Biochemist: The target is a DUF6252 family protein from Ekhidna sp., with this sequence: MKTSNLFALLISVFILASCGGDDDSGPAGNSISATVTGDISASFSASGEVQGQKLVVATLSNTSNGTVLSIVGTDVNGSSMNIAIPDFTGKGTYSLAITTANTATFTQIDTETFQPTGVTATSGSIEISESGTTINGTFDFTGEGNNDITADVTGKFSVIADEQ

The starting design is a 68-residue minibinder: NNKEKKEIIFKQMLKNLKRLFNILKFKREEKKKKKGGKEEAEEEEEEMEEKMEEVFMFFQEMILKQLQ

Backbone model:
């Protein structure tokens, strides 16, 4: 097609819009979803690719003192999730209490003002239900952010982690 | 040892932030084509670059709070 990449992109987007977009990239792809309620509210869902970039990336990084699991994701609306388990040992429950090294953060960037907001877990947990080729888990936490905002974040992920 | 793990985690958060800004730039490029406003789009892109540093500092503060 002599038409620019724009026309090819538009036709592809039209087809994807009829299917909901996220499902077309999903059968073997990484995903995170969450419901956020409280002083901030959101429905977060990330899977697939935009501009050739995966929206959800998971890594396992082996160090001399254990393995770090990182699961990060962004949606197309300016929201993101960042989850880290610095001493990942597979299936099990990982506390998000402030006394632990495990972390989970949900952030939003206002697309007009670029003002960031977000919450970081102060309690709750991550549960890993499978840790083979695919790492499946859920999370349920209460987070706190600037100006004493709070929110509850409940969600799940299914990822294949890159070994580092 | 804790420093190494914190650097690994921070690196992934930065990569996630870069992907987020790339997506926002892509969406703004689509808006430019719809509106046809070249000068408006250039000013918005410069403003977004300045805001990226502020958002980076916000993420860095939140990361330090979590990672100690």
């Amino acid at each position: 097609m002599k038409t620019s990449n724009l026309f090819a992109l538009l036709i592809s987007v039209f087809i994807l819009a009829s299917c909901g977009g996220d499902d077309d990239s999903g059968p073997a792809g990484n995903s995170i979803s969450a419901t956020v309620t409280g002083d901030i509210s959101a429905s977060f869902s990330a899977s697939g690719e935009v501009q050739g970039q995966k929206l959800v990336v998971a890594t396992l990084s082996n160090t001399s003192n254990g393995t770090v699991l990182s699961i990060v994701g962004t949606d197309v609306n300016g929201s993101s999730m960042n989850i880290a388990i610095p001493d990942f040992t597979g299936k099990g429950t990982y506390s998000l209490a402030i006394t632990t090294a495990n972390t989970a953060t949900f952030t939003q960037i206002d697309t007009e003002t670029f003002q960031p907001t977000g919450v970081t877990a102060t309690s709750g947990s991550i549960e890993i239900s499978e840790s083979g080729t695919t790492i499946n888990g859920t999370f349920d936490f209460t987070g706190e952010g600037n100006n004493d905002i709070t929110a509850d974040v409940t969600g799940k992920f299914s990822v294949i982690a890159d070994e580092q | 040892n804790n420093k190494e793990k914190k650097e690994i985690i921070f690196k992934q958060m930065l990569k996630n932030l870069k992907r987020l800004f790339n997506i926002l730039k892509f969406k703004r490029e689509e808006k430019k084509k719809k509106k046809g406003g070249k000068e408006e789009a250039e000013e918005e892109e410069e403003e977004m670059e300045e805001k990226m540093e502020e958002v980076f500092m916000f993420f860095q503060e939140m990361i330090l709070k979590q990672l100690q």

Where does it sit?

Structural biologist: Its two helices lie across the target's strands and adjoining loops. Helix 1 runs from the target's Asn65 and Pro86, over Val72 and Asn82, to Val50 and Gln51. Helix 2 covers the target's Phe114, Pro116 and Thr120. All the structures and binding effects here are computed estimates that experiments would have to confirm.

Biochemist: The binder's Glu4, early in helix 1, rests against the target's Thr63. What's the binding outcome of E4I?

Structural biologist: No meaningful shift is predicted. Isoleucine only grazes Thr63, so that contact seems to matter little. The starting design stays.

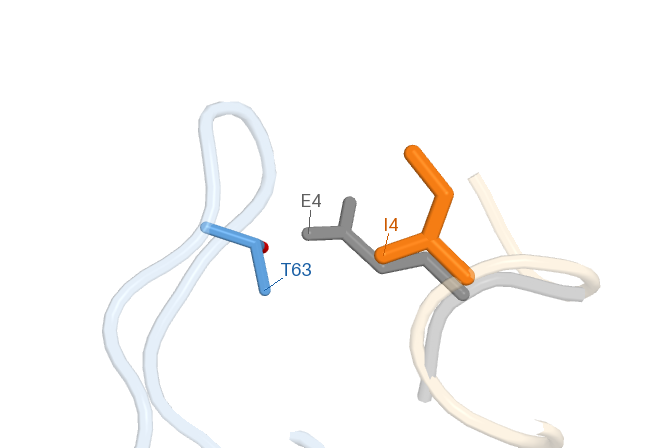
E4I beside the target's Thr63, with the old side chain gray, the new one orange and target residues blue. These views use one predicted model apiece and draw its polar contacts as dashes; the text follows the consensus of the predictions, so the two can differ.

Biochemist: Gln66, near the end of binder helix 2, packs against the target's Thr103 and Thr120. Does Q66A improve, impair or maintain binding?

Structural biologist: It likely improves it. Alanine just brushes the target's Thr103, Thr105 and Thr120. Elsewhere, the binder's Arg19 gains a hydrogen bond to the target's Lys54 backbone, while binder residues Phe21, Ile23 and Arg28 each lose a contact. A small side chain may let the helix settle more comfortably over the threonines. Q66A is carried forward.

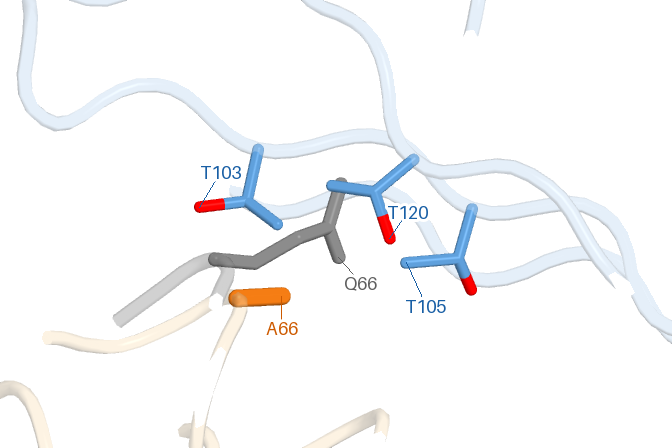
Q66A with the target's Thr103, Thr105 and Thr120.

Biochemist: Glu46, in binder helix 2, has no lasting contact with the target. Is E46D favourable or unfavourable?

Structural biologist: Neither; it looks neutral in the prediction. Aspartate keeps the charge and also stays clear of the target. We keep Glu46.

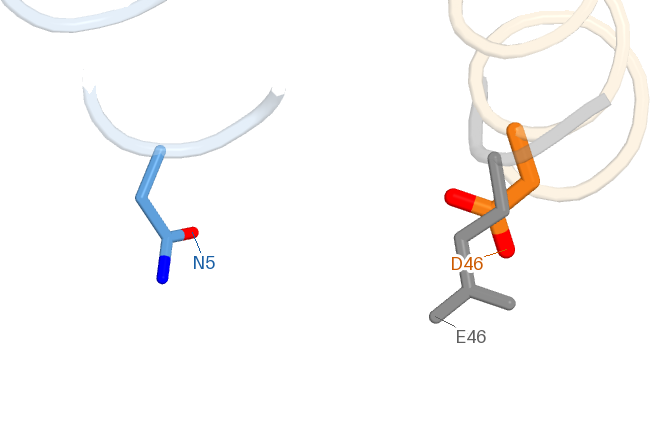
E46D with the target's Asn5.

Biochemist: Its neighbour Glu45 also lacks a steady partner. Does E45T improve affinity?

Structural biologist: No, predicted affinity is steady. Threonine finds no partner either, and the charge seems dispensable. The replacement is left behind.

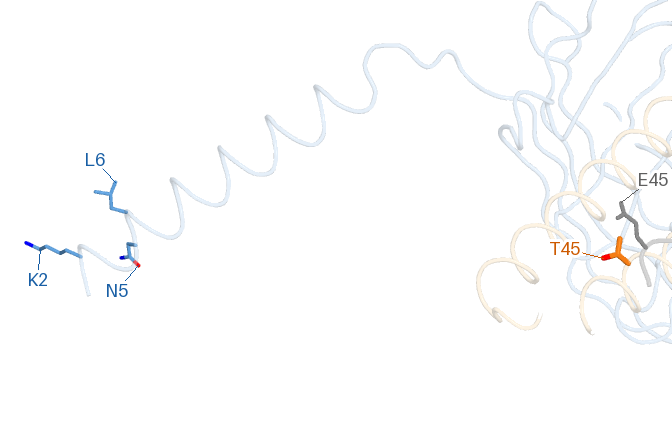
E45T with the target's Lys2, Asn5 and Leu6.

Biochemist: Lys25, in binder helix 1, doesn't engage the target. Does the K25S variant gain or lose affinity against the best design so far?

Structural biologist: Neither; computed affinity is conserved. Serine is likewise out of contact, and Lys25 stays.

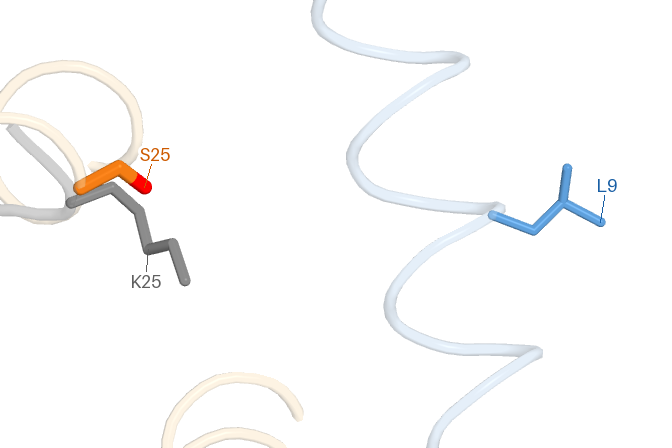
K25S with the target's Leu9.

Biochemist: The binder's Ile23, in helix 1, leans on the target's Val50. Does I23N give the target a stronger partner?

Structural biologist: No, an equivalent one is predicted. Asparagine still meets Val50, so this contact apparently tolerates a polar group of similar size. We keep isoleucine.

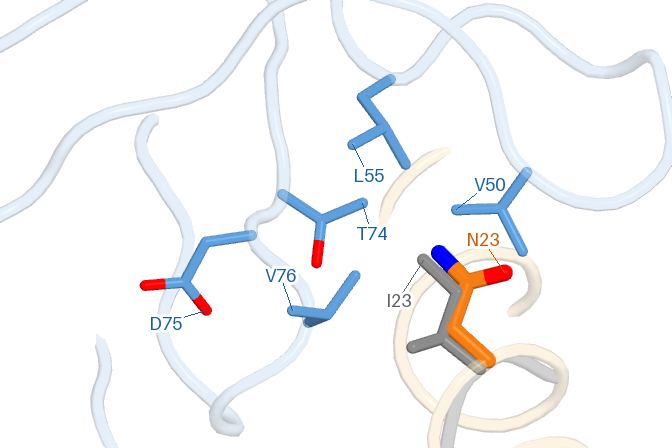
I23N among the target's Val50, Leu55, Thr74 and Val76.

Biochemist: Arg19, midway along binder helix 1, packs against the target's Gln53 and Thr74 and hydrogen-bonds to the Lys54 backbone. What does R19D do to binding?

Structural biologist: A large reduction is predicted. Aspartate hydrogen-bonds to Gln53 and still touches Thr74, but the Lys54 bond goes. The binder's Asn16 also loses its packing against the target's Gly73 and its hydrogen bond to Asn82. A short, negative side chain probably cannot fill arginine's role, and it seems to unsettle its neighbour. Arg19 stays.

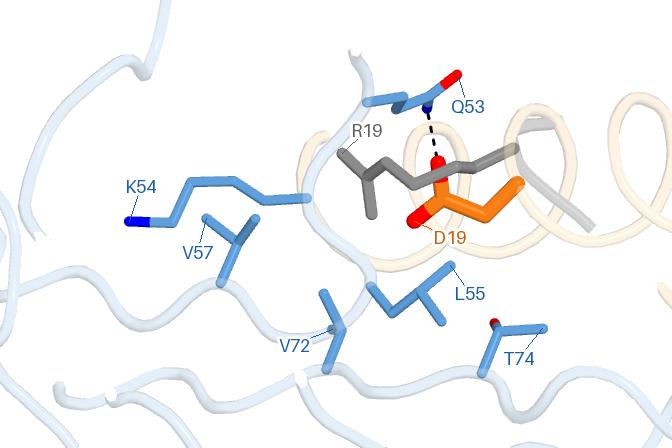
R19D among the target's Gln53, Lys54, Val57 and Thr74.

Biochemist: Glu29, late in binder helix 1, has no regular target contact. What's your estimate for E29Q?

Structural biologist: It likely maintains binding, and isn't adopted. Glutamine makes no contact either. The bond from the binder's Arg19 to the target's Lys54 disappears at no evident cost, which suggests it isn't essential.

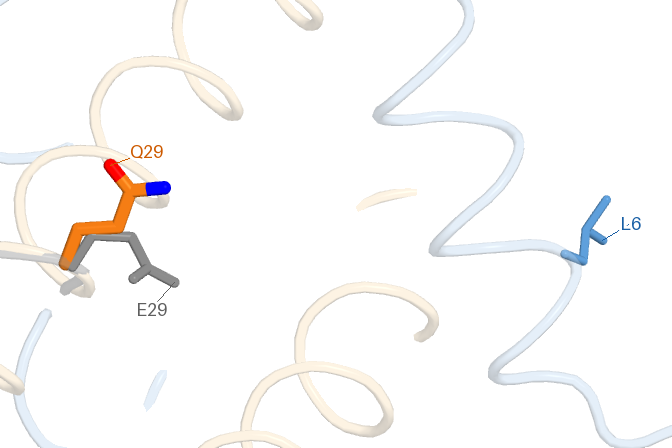
E29Q with the target's Leu6.

Biochemist: The binder's Ala66 lightly touches the target's Thr103, Thr105 and Thr120. Is A66I favourable or unfavourable?

Structural biologist: Unfavourable, by the prediction. Isoleucine packs against Thr103 and Thr120, but the binder shifts, and its Met62 loses the target's Thr107 and Val119. Glutamine and isoleucine both touch more here than alanine and both fare worse, so I infer that room is limited. Ala66 remains.

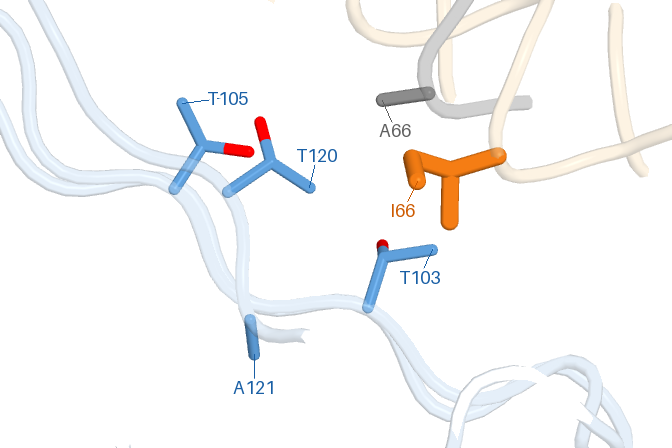
A66I with the target's Thr103, Thr105, Thr120 and Ala121.

Biochemist: Glu42, in binder helix 2, has no stable hold on the target. Does E42M improve affinity?

Structural biologist: No, modelled affinity holds level. Methionine finds nothing to pack against consistently, so Glu42 stays.

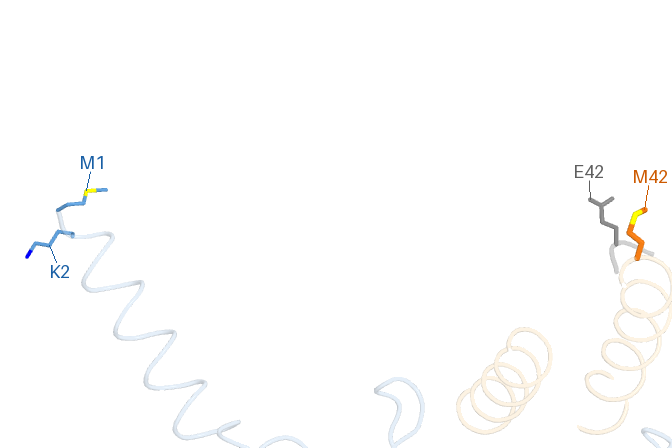
E42M with the target's Met1 and Lys2.

Biochemist: Back to the binder's unpartnered Glu45. Does the E45F variant gain or lose affinity?

Structural biologist: Neither; affinity is predicted to be conserved. The ring makes no lasting contact, and the binder's Arg19 again gives up its bond to the target's Lys54. Position 45 seems indifferent to size and charge, and we keep glutamate.

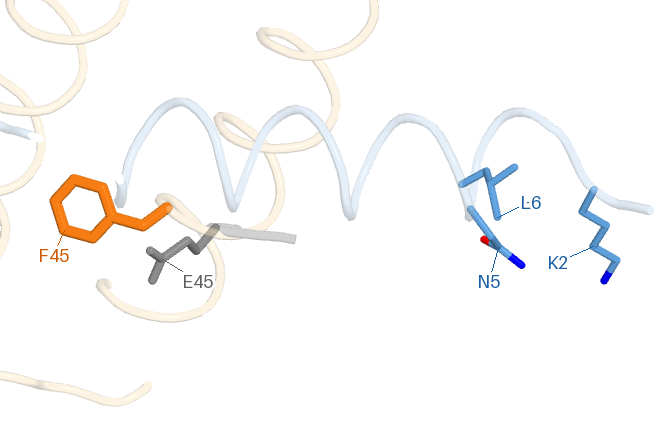
E45F with the target's Lys2, Asn5 and Leu6.

Biochemist: Lys27, in binder helix 1, lies against the target's Val76. Does K27P make a stronger partner than the best design so far?

Structural biologist: No, a comparable one in the model. The Val76 contact goes and the binder shifts. Proline usually disrupts helices, and the contacts don't explain why it is tolerated here. It isn't carried forward.

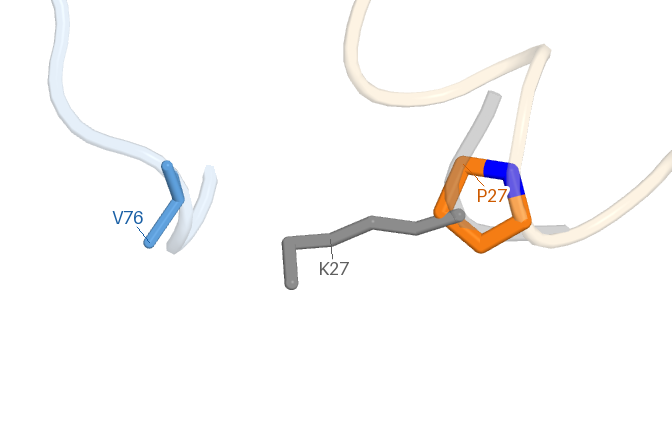
K27P with the target's Val76.

Biochemist: Return to the binder's Arg19, which touches the target's Gln53 and Thr74 and bonds to the Lys54 backbone. What's the outcome of R19H?

Structural biologist: A steep predicted reduction. Histidine keeps Gln53 and the Lys54 bond but loses Thr74, and the binder's Asn16 loses both its packing and its hydrogen bond with the target's Gly73. Histidine is shorter than arginine and mostly uncharged, so reach or positive charge may be what is missing. We keep Arg19.

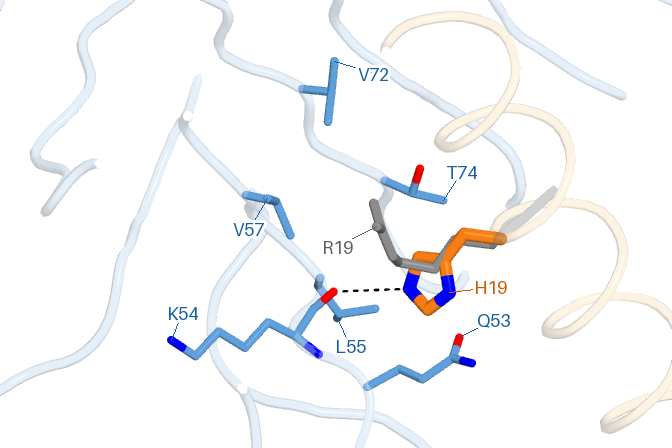
R19H among the target's Gln53, Lys54, Val57 and Thr74.

Biochemist: Asn16, in binder helix 1, packs against the target's Val72 and Gly73, and hydrogen-bonds to Asn82 and the backbones of Gly73 and Met81. Does N16E improve, impair or maintain binding?

Structural biologist: It likely impairs it severely. Glutamate still touches Val72 and bonds to the target's Ser80 and Asn82, but both backbone bonds vanish. The binder's Ile9, Met13 and Met62 each lose a contact too. Asparagine's amide can both donate and accept hydrogen bonds, whereas the longer carboxylate only accepts, which probably makes it a poor match for this backbone. Asn16 stays.

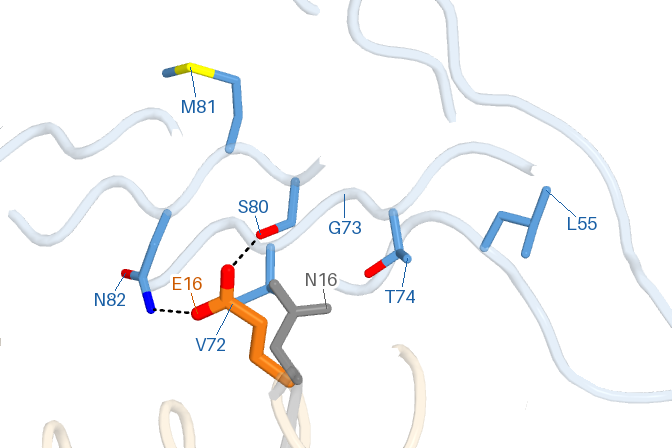
N16E among the target's Val72, Gly73, Ser80, Met81 and Asn82.

Biochemist: Leu20, one turn further along the binder, rests on the target's Gly78. Is L20F favourable or unfavourable?

Structural biologist: Favourable, as predicted binding improves. Phenylalanine covers the target's Gly78, Ser79 and Ile109. The binder's Ile23 regains the target's Val76, while Arg19 lets go of the Lys54 backbone. Glycine has no side chain, so it plausibly leaves space for a flat ring that can also reach the hydrophobic Ile109. L20F joins Q66A in the best design so far.

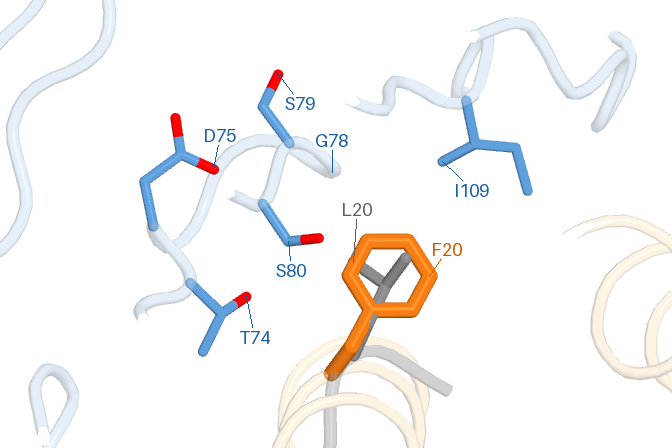
L20F among the target's Gly78, Ser79 and Ile109.

Biochemist: In that design, the binder's Arg19 packs against the target's Gln53 and Val57. Does R19N improve affinity?

Structural biologist: No, predicted affinity drops. Asparagine keeps Gln53 and bonds to the Lys54 backbone, but loses Val57. The binder's Lys18 also loses the target's Phe14, and the binder's Asn22 its hydrogen bond to Gln53. As with histidine, the Lys54 bond doesn't compensate. Aspartate, histidine and asparagine all lack arginine's length and reliable positive charge, so these variants can't separate the two. Arg19 is retained.

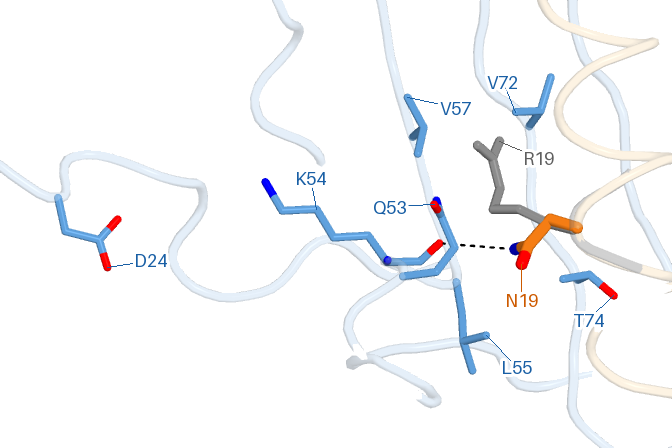
R19N among the target's Gln53, Lys54, Val57 and Thr74.

Biochemist: Lys51, in binder helix 2, lies against the target's Phe114. Does the K51A variant gain or lose affinity?

Structural biologist: It loses affinity in the prediction. Alanine still touches Phe114, so the contacts alone don't explain this. Lysine's long chain may cover more of the ring, or its charge may interact with the aromatic face. Lys51 stays.

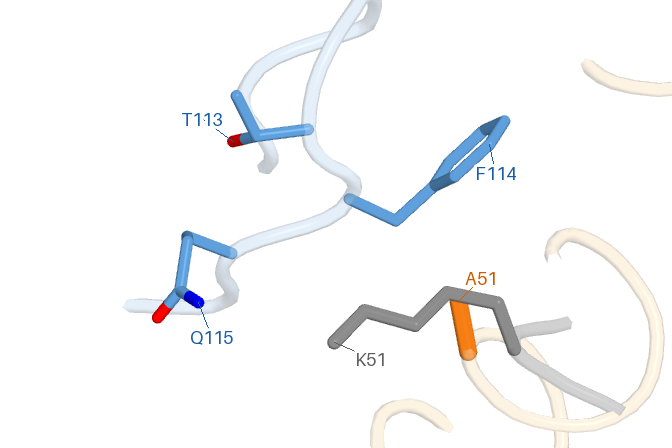
K51A with the target's Thr113, Phe114 and Gln115.

Biochemist: Which design is best overall?

Structural biologist: The one carrying L20F/Q66A, which has a confidently modelled interface and is predicted to bind far better than the starting design: NNKEKKEIIFKQMLKNLKRFFNILKFKREEKKKKKGGKEEAEEEEEEMEEKMEEVFMFFQEMILKALQ

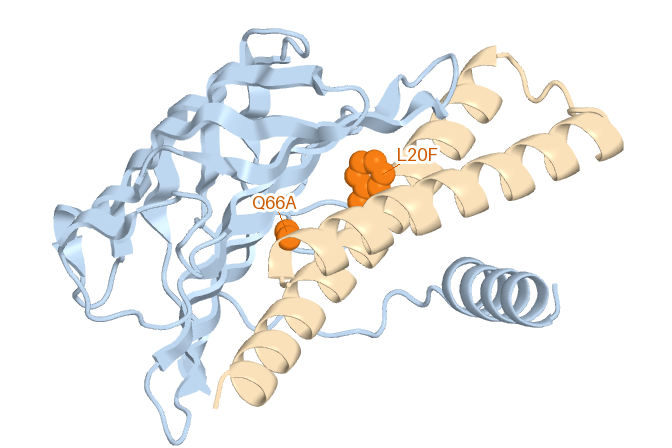
The final complex, with the target pale blue, the binder pale orange and the side chains changed by L20F/Q66A as orange spheres.

Biochemist: So what does this target want from a binder?

Structural biologist: The predictions favour a tight cluster in the middle of helix 1. That means asparagine at 16 to bond with the target's Gly73, Met81 and Asn82, long, positive arginine at 19 beside the target's Gln53 and Val57, and an aromatic ring at 20 over the target's Gly78, Ser79 and Ile109. On helix 2, they favour lysine at 51 against the target's Phe114 and a small residue at 66.

The binder's Lys5 also forms a salt bridge with the target's Asp87, and its Ile9, Val55, Phe58, Phe59 and Met62 supply hydrophobic packing, though no variant tests them. Binder positions 4, 23, 25, 27, 29, 42, 45 and 46 tolerate the replacements tried but gain nothing from them. The predictions argue against glutamate at 16, shorter side chains at 19, alanine at 51 and bulk at 66.